The starting design is a nanobody that sits across the strands of a CsgH-like domain-containing protein from Devosiaceae, using both its CDR loops and its framework.

Target: MNCDIVKVETPSSIELVGKVSSSEPAEGSYHFVIEKQGPSGRSDITQSGDFLIGAGDGEEEVGRVTLDMDPSAFYVAHLVIEWNGGEIDCRYDSRN

Starting nanobody: EVQLVESGGGLVQAGGSLRLSCVASGITLDGLLLAWYRQPPGNERDWVATIIGSIEIYADSVKGRFTVSRDNAKNTLYLQMNSLEPEDTATYYCWDSFSNIWGQGTLVTVSS

Structure prediction before any mutation:
């Protein structure tokens, strides 16, 4: 079980997309928490739900957050994945 | 300089309780995404709990037994641990979303 957080940019927006992958079929739940910090203040967003991965080589998208582009802001995100076999987390920091 | 200092660990018997503290200096914790992690002896660091605003999220292994909280006036993050089990034995670390640093950790040992 692995997770990742990826950024997708356009001139007007940033999307943070949570992903989960497994070499074996699995199902579980996710929590995706994002914080934007910048001159205009701080914003916190959460998403949660369930996921199902079938056999194969694919990643499943879990959680997707769209934010306005702000060149002076930075973003931190925390994706937590839980299933019958345990829990994992991954983190994203736009400054790294 | 930003620092996070964990404290409150110790030796406790199974079924007991401890409250961990994480005191921050050089940064204000209010409004940050804050988390507790633990590293059992000889194992990787595992996520335990997260707090942001009024939202609290817990690992299934600790749900119902642990409570994360924050005291903004003391710039301190807490982890209240109840009904401790030997499997909770670990070094506990706090983390914050702004500085993305780790403290030194505080050791919790739960004896059967």
């Amino acid at each position: 079980m692995n997770c990742d957080i990826v950024k997708v940019e356009t001139p007007s927006s940033i999307e943070l997309v949570g992903k989960v992958s497994s070499s074996e079929p699995a199902e579980g739940s996710y929590h995706f928490v994002i914080e934007k910090q910048g001159p205009s203040g701080r914003s916190d967003i959460t998403q949660s739900g369930d996921f199902l991965i079938g056999a194969g080589d694919g990643e499943e998208e879990v959680g997707r957050v769209t934010l306005d582009m702000d060149p002076s802001a930075f973003y931190v995100a925390h994706l937590v994945i839980e299933w019958n076999g345990g829990e994992i987390d991954c983190r994203y920091d736009s400054r790294n | 300089e930003v620092q996070l200092v964990e404290s409150g660990g110790g030796l406790v018997q199974a079924g007991g309780s401890l409250r961990l503290s994480c005191v921050a200096s050089g940064i204000t914790l209010d409004g940050l995404l804050l988390a507790w992690y633990r590293q059992p002896p000889g194992n990787e660091r595992d996520w335990v709990a997260t707090i942001i605003g009024s939202i609290e999220i817990y690992a299934d292994s600790v749900k119902g037994r642990f409570t994360v909280s924050r005291d903004n006036a003391k710039n301190t993050l807490y982890l209240q641990m109840n009904s401790l089990e030997p499997e909770d034995t670990a070094t506990y670390y706090c983390w914050d979303s702004f500085s993305n640093i780790w403290g030194q950790g505080t050791l919790v040992t739960v004896s059967s």

Numbering runs sequentially along each chain, with no antibody scheme. The binder's L33 and I52 rest on the target's V33, while its F98 lies against target Q37 and F74. From the framework, Y37 hydrogen-bonds to the target's H78 and D89, and W47 covers V80. Every structure and effect on binding here is computed, not measured.

## Variant 1: L32R, I52L, F98I, S99N

With L32R, I52L, F98I and S99N together, the modelled interface improves. In CDR3, I98 trades phenylalanine's contact with target Q37 for V76, keeping F74 and a backbone hydrogen bond to R95. A branched aliphatic side chain plausibly suits that nonpolar patch. Binder L52 keeps the same neighbours, R32 only grazes the target, and N99 makes no lasting contact. Credit cannot be divided yet, and all four enter the parent sequence, the best design so far.

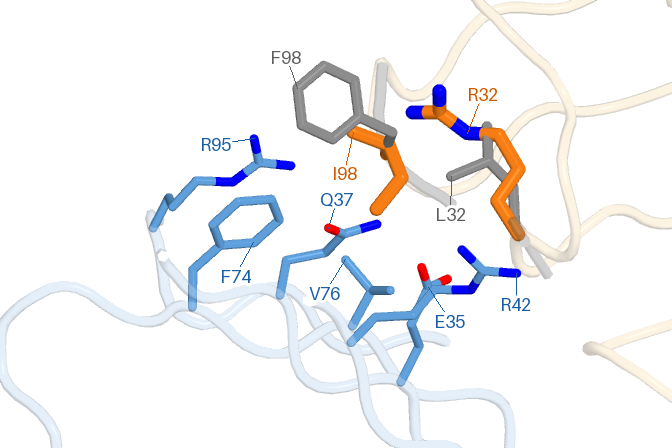
F98I and L32R near target E35, R42, F74 and V76, with old side chains gray, new ones orange and target residues blue. Each close-up shows one of several predicted models, with close polar atoms joined by dashes; the description keeps to bonds found in a majority of the models.

## Variant 2: T50R, I57T, Y58S, S97T

Combining T50R, I57T, Y58S and S97T makes the modelled interface deteriorate sharply. In the parent, T50 hydrogen-bonds to target H78, I57 meets H31 and S97 meets V76. The variant has no reliable placement. A long arginine might crowd H78, but any of the changes could be responsible.

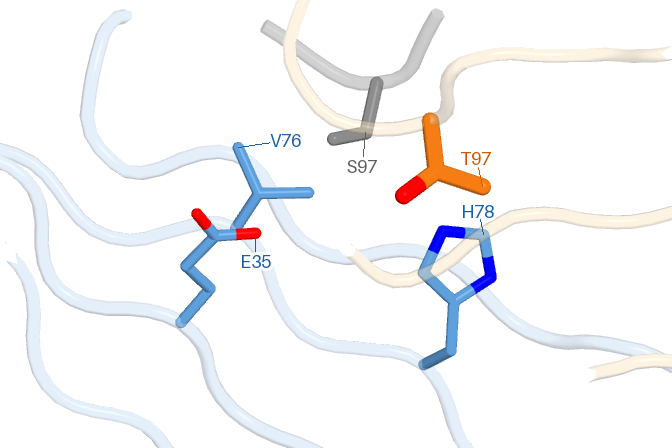
S97T with target E35, V76 and H78.

## Variant 3: L34N, L52I, I57V, I98R

Under L34N, L52I, I57V and I98R, the modelled interface deteriorates badly. The nanobody adopts a different pose: its residue 52 leaves target V33, E35 and D44 for E82 and E87, and residue 98 abandons F74 and V76. Arginine's charge may be unwelcome there, though it is not tested alone.

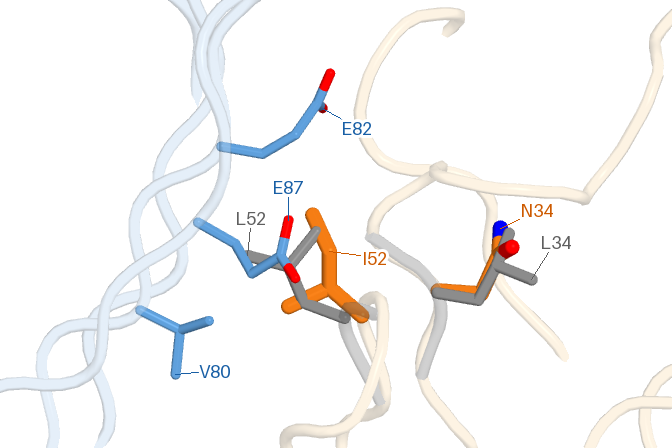
L52I and L34N, with the old binder overlaid on the new pose, near target V80, E82 and E87.

## Variant 4: Y58K

Y58K leaves the modelled interface essentially unchanged. Either side chain at this CDR2 position merely brushes target E82, so the opposite charge apparently has little chance to help. The parent keeps Y58.

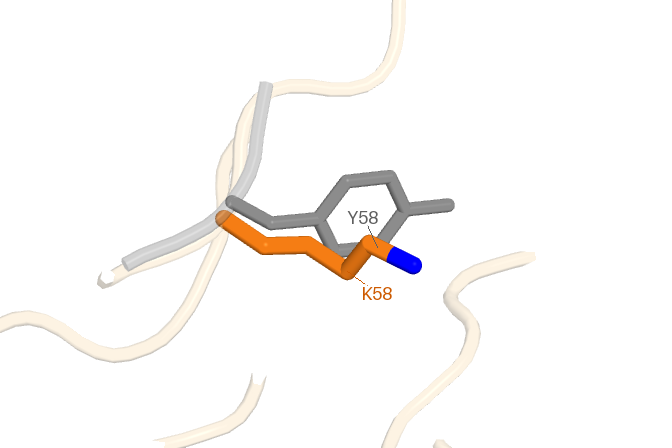
Y58K, with no target residue close enough to draw.

## Variant 5: R32K

The modelled interface deteriorates with R32K. In CDR1, arginine skims target E35 and R42, whereas lysine skims E35 and Q37. Elsewhere, binder I98 gains contact with target Q37, and W102 with R91. These contacts do not explain the loss, but positive charge alone seems insufficient.

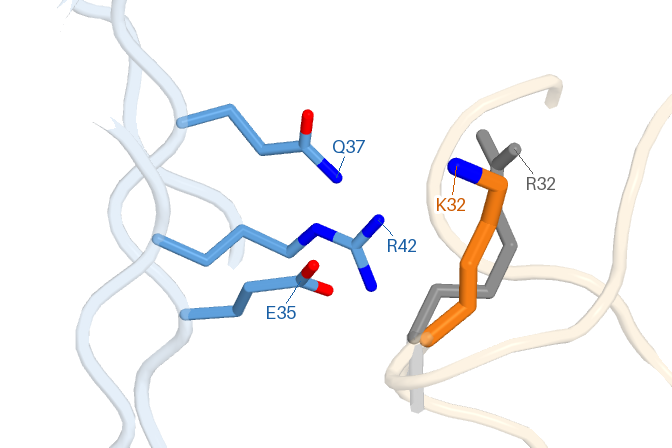
R32K beside target E35, Q37 and R42.

## Variant 6: L52I, G53N, I57V, I98A

L52I, G53N, I57V and I98A come next, and the modelled interface deteriorates greatly. Binder N53 adds a hydrogen bond to target D44, and residues 52 and 57 keep their partners. However, the small A98 touches F74 without reaching V76. That lost nonpolar contact is one possible cause, and the new bond does not rescue the combination.

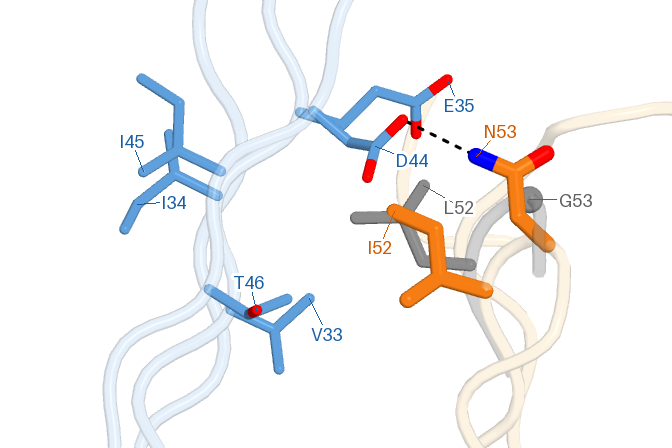
L52I and G53N with target V33, E35, D44 and T46.

## Variant 7: D30F, R32Q, L33F, I98L

The modelled interface deteriorates severely on adding D30F, R32Q, L33F and I98L. No dependable pose emerges. The parent's L33 nestles among target V33, V76, A77 and H78, where a rigid ring might not fit, although the other changes remain suspects.

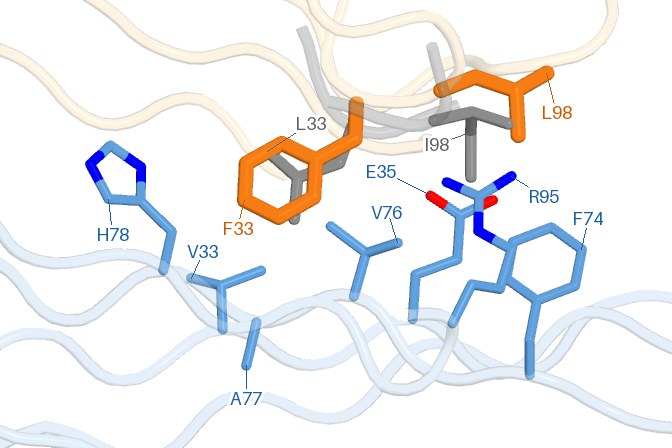
L33F and I98L among target V33, F74, V76 and H78.

## Variant 8: I98E

With I98E alone, the modelled interface deteriorates steeply. Glutamate keeps the contact with target F74 and the backbone bond to R95, and even hydrogen-bonds to Q37, but it loses V76. The likely lesson is that a polar bond cannot repay placing a charge against a hydrophobic patch.

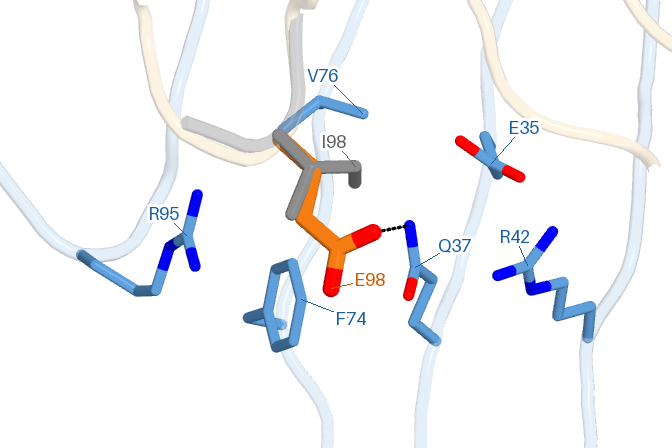
I98E near target Q37, F74, V76 and R95.

## Variant 9: R32L

R32L restores the starting residue, and the modelled interface deteriorates. Like lysine, leucine lightly touches target E35 and Q37, with the same gains at binder I98 and W102. Binder L33 also slips off target V76 and A77. Arginine thus outperforms both alternatives, perhaps by influencing how the loops sit.

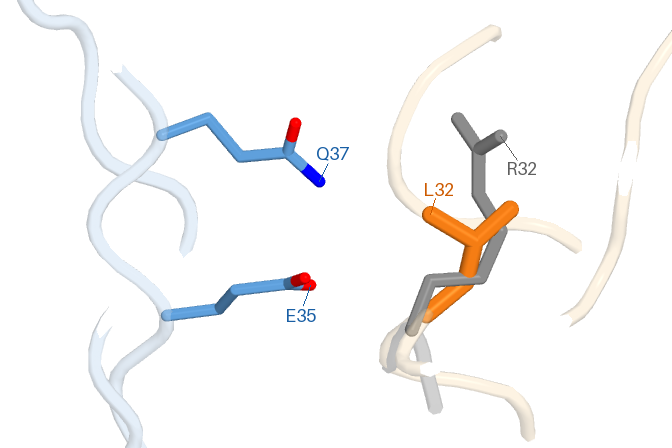
R32L beside target E35 and Q37.

## Variant 10: G31R, R32Y, L52I, W95Q

When G31R, R32Y, L52I and W95Q are combined, the modelled interface deteriorates heavily. The nanobody finds no convincing position. Binder G31 lay near target R42, so arginine could bring repulsion, while glutamine removes the W95 ring that rested on target R91. Neither explanation is isolated.

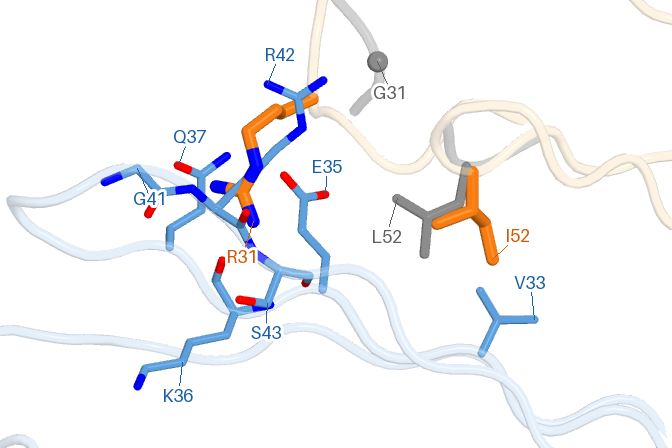
L52I and G31R, overlaid on the parent's pose, near target V33, E35 and R42.

## Variant 11: L33K

L33K makes the modelled interface deteriorate drastically. Leucine sat against target V33, V76, A77 and H78, with its backbone bonded to E35. With lysine there is no trustworthy pose, probably because this largely nonpolar site accommodates a charge poorly.

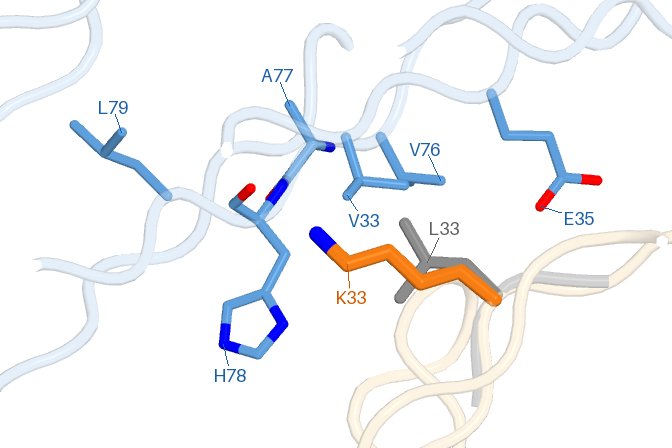
L33K, overlaid on the parent's pose, among target V33, V76, A77 and H78.

## Variant 12: L34N, L52I, I57V, S97H

For L34N, L52I, I57V and S97H, the modelled interface deteriorates by a wide margin, leaving the pose uncertain. Histidine adds bulk where binder S97 met target V76. Yet the other three changes also appeared in variant 3, so histidine cannot be singled out.

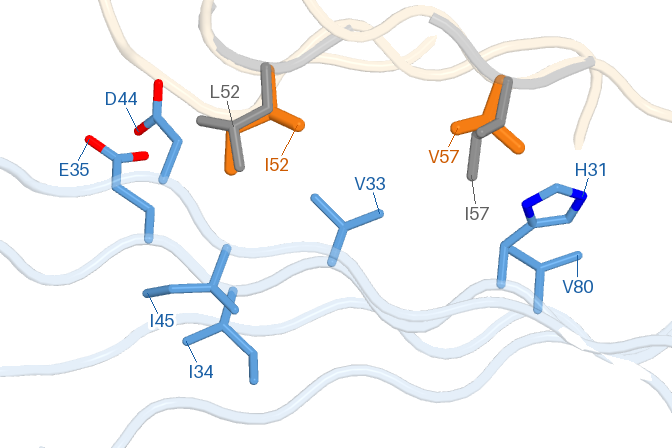
L52I and I57V, overlaid on the parent's pose, near target H31, V33, E35 and D44.

## Variant 13: S97V

With S97V, the modelled interface improves. Serine touched target V76, whereas valine lies against R91 and forms a backbone hydrogen bond to it. Valine favors extended backbones, which may help position CDR3 beside this strand. Contacts shift elsewhere too: binder W95 gains target H78 and W47 gains E82, while L33 loses V76, A77 and H78. V97 joins the parent sequence.

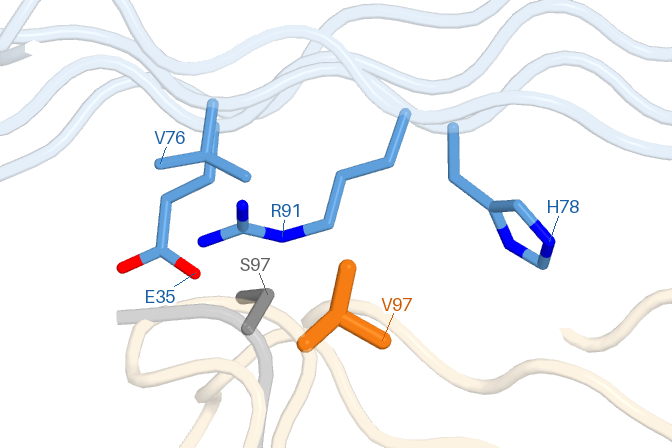
S97V with target V76, H78 and R91.

## Variant 14: L34M

L34M looks mild, yet the modelled interface deteriorates dramatically. Binder L34 has no lasting target contact, so contacts cannot explain why the pose becomes unreliable. It may support CDR1 from within the nanobody, which would also fit the results of both variants carrying L34N.

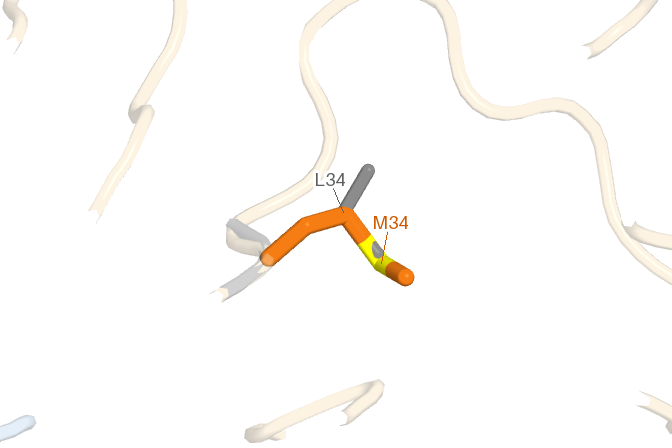
L34M, overlaid on the parent's pose, with no target residue close enough to draw.

## Variant 15: L33Q, A59V, I98L, N100Y

The set L33Q, A59V, I98L and N100Y makes the modelled interface deteriorate substantially. No credible pose remains. In the parent, I98 covers target E35, F74 and V76, N100 leans on R91, and L33 bonds to E35 through its backbone. Reshaping CDR3 or making residue 33 polar could each disturb that arrangement.

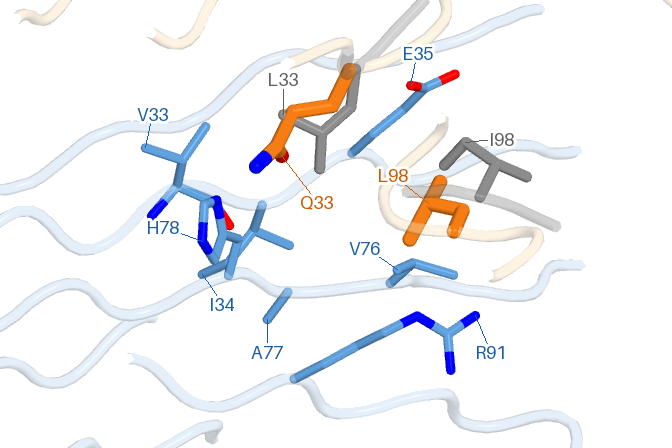
I98L and L33Q, overlaid on the parent's pose, near target V33, E35, V76 and R91.

## Variant 16: T50A

The modelled interface deteriorates markedly with T50A. By now binder T50 only grazes target H78, yet alanine leaves the nanobody without a well-defined placement. So light a contact hardly explains this, and threonine may instead help shape the binding face.

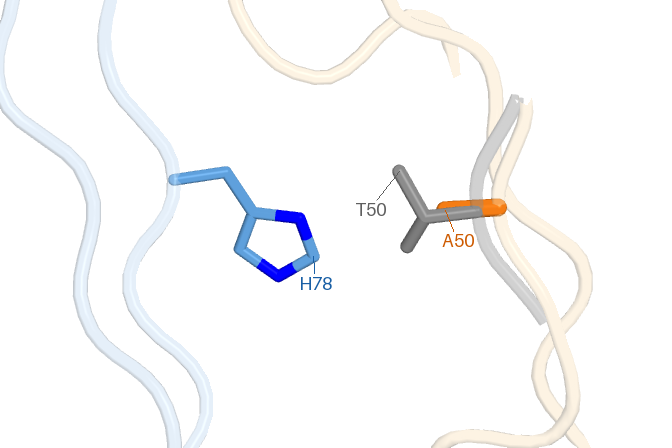
T50A, overlaid on the parent's pose, beside target H78.

## Variant 17: I55D

I55D is introduced alone, and the modelled interface improves. In CDR2, isoleucine simply rested against target T46, while aspartate hydrogen-bonds to it, plausibly a better match for threonine's hydroxyl. Binder D30 also regains a backbone bond to target R42. D55 is carried forward.

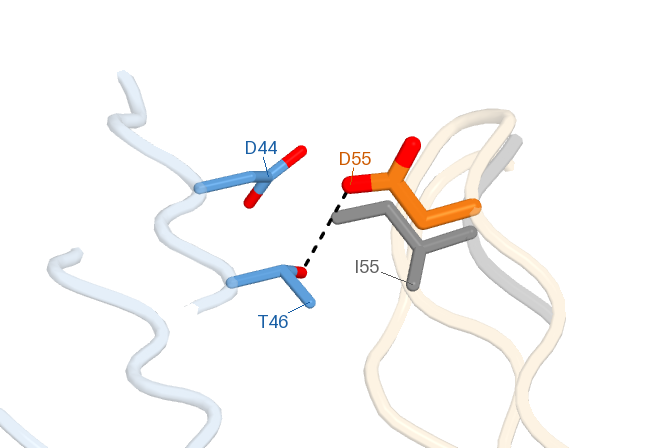
I55D beside target D44 and T46.

## What this target wants

The best design is variant 17, carrying L32R, I52L, I55D, S97V, F98I and S99N. Its modelled interface is confidently placed and greatly improved over the start.

Final nanobody: EVQLVESGGGLVQAGGSLRLSCVASGITLDGRLLAWYRQPPGNERDWVATILGSDEIYADSVKGRFTVSRDNAKNTLYLQMNSLEPEDTATYYCWDVINNIWGQGTLVTVSS

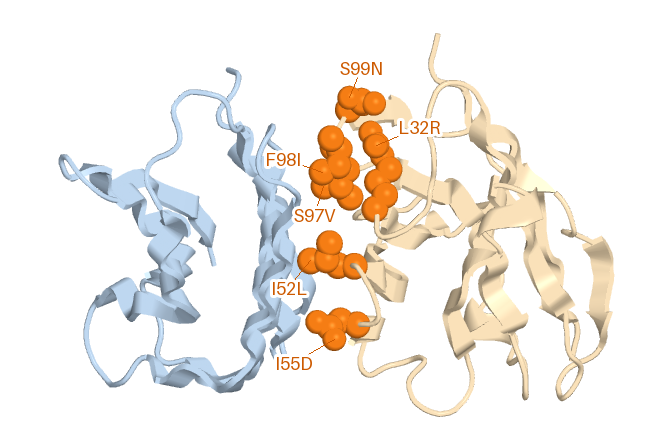
The final complex, with the target pale blue, the binder pale orange and side chains that differ from the start as orange spheres.

The predictions favor aliphatic side chains on the target's nonpolar patches: binder L33 against V33, and I98 against F74 and V76. They also favor valine at binder position 97 beside target R91, and a hydrogen-bonding aspartate at 55 facing T46. Backbone bonds link the binder to the target's E35, R42, E82, R91 and R95.

Binder aromatics complete the surface, with Y37 on target H78 and D89, W47 on H31, V80 and E82, and W95 on H78 and R91. None is tested alone, nor are the CDR2 contacts from L52 and I57.

The predictions argue against lysine at binder position 33, glutamate at 98, and casually replacing R32, L34 or T50, which matter despite little direct contact. An added hydrogen bond accompanies a better model at target T46, but does not appear to make up for lost cover over V76.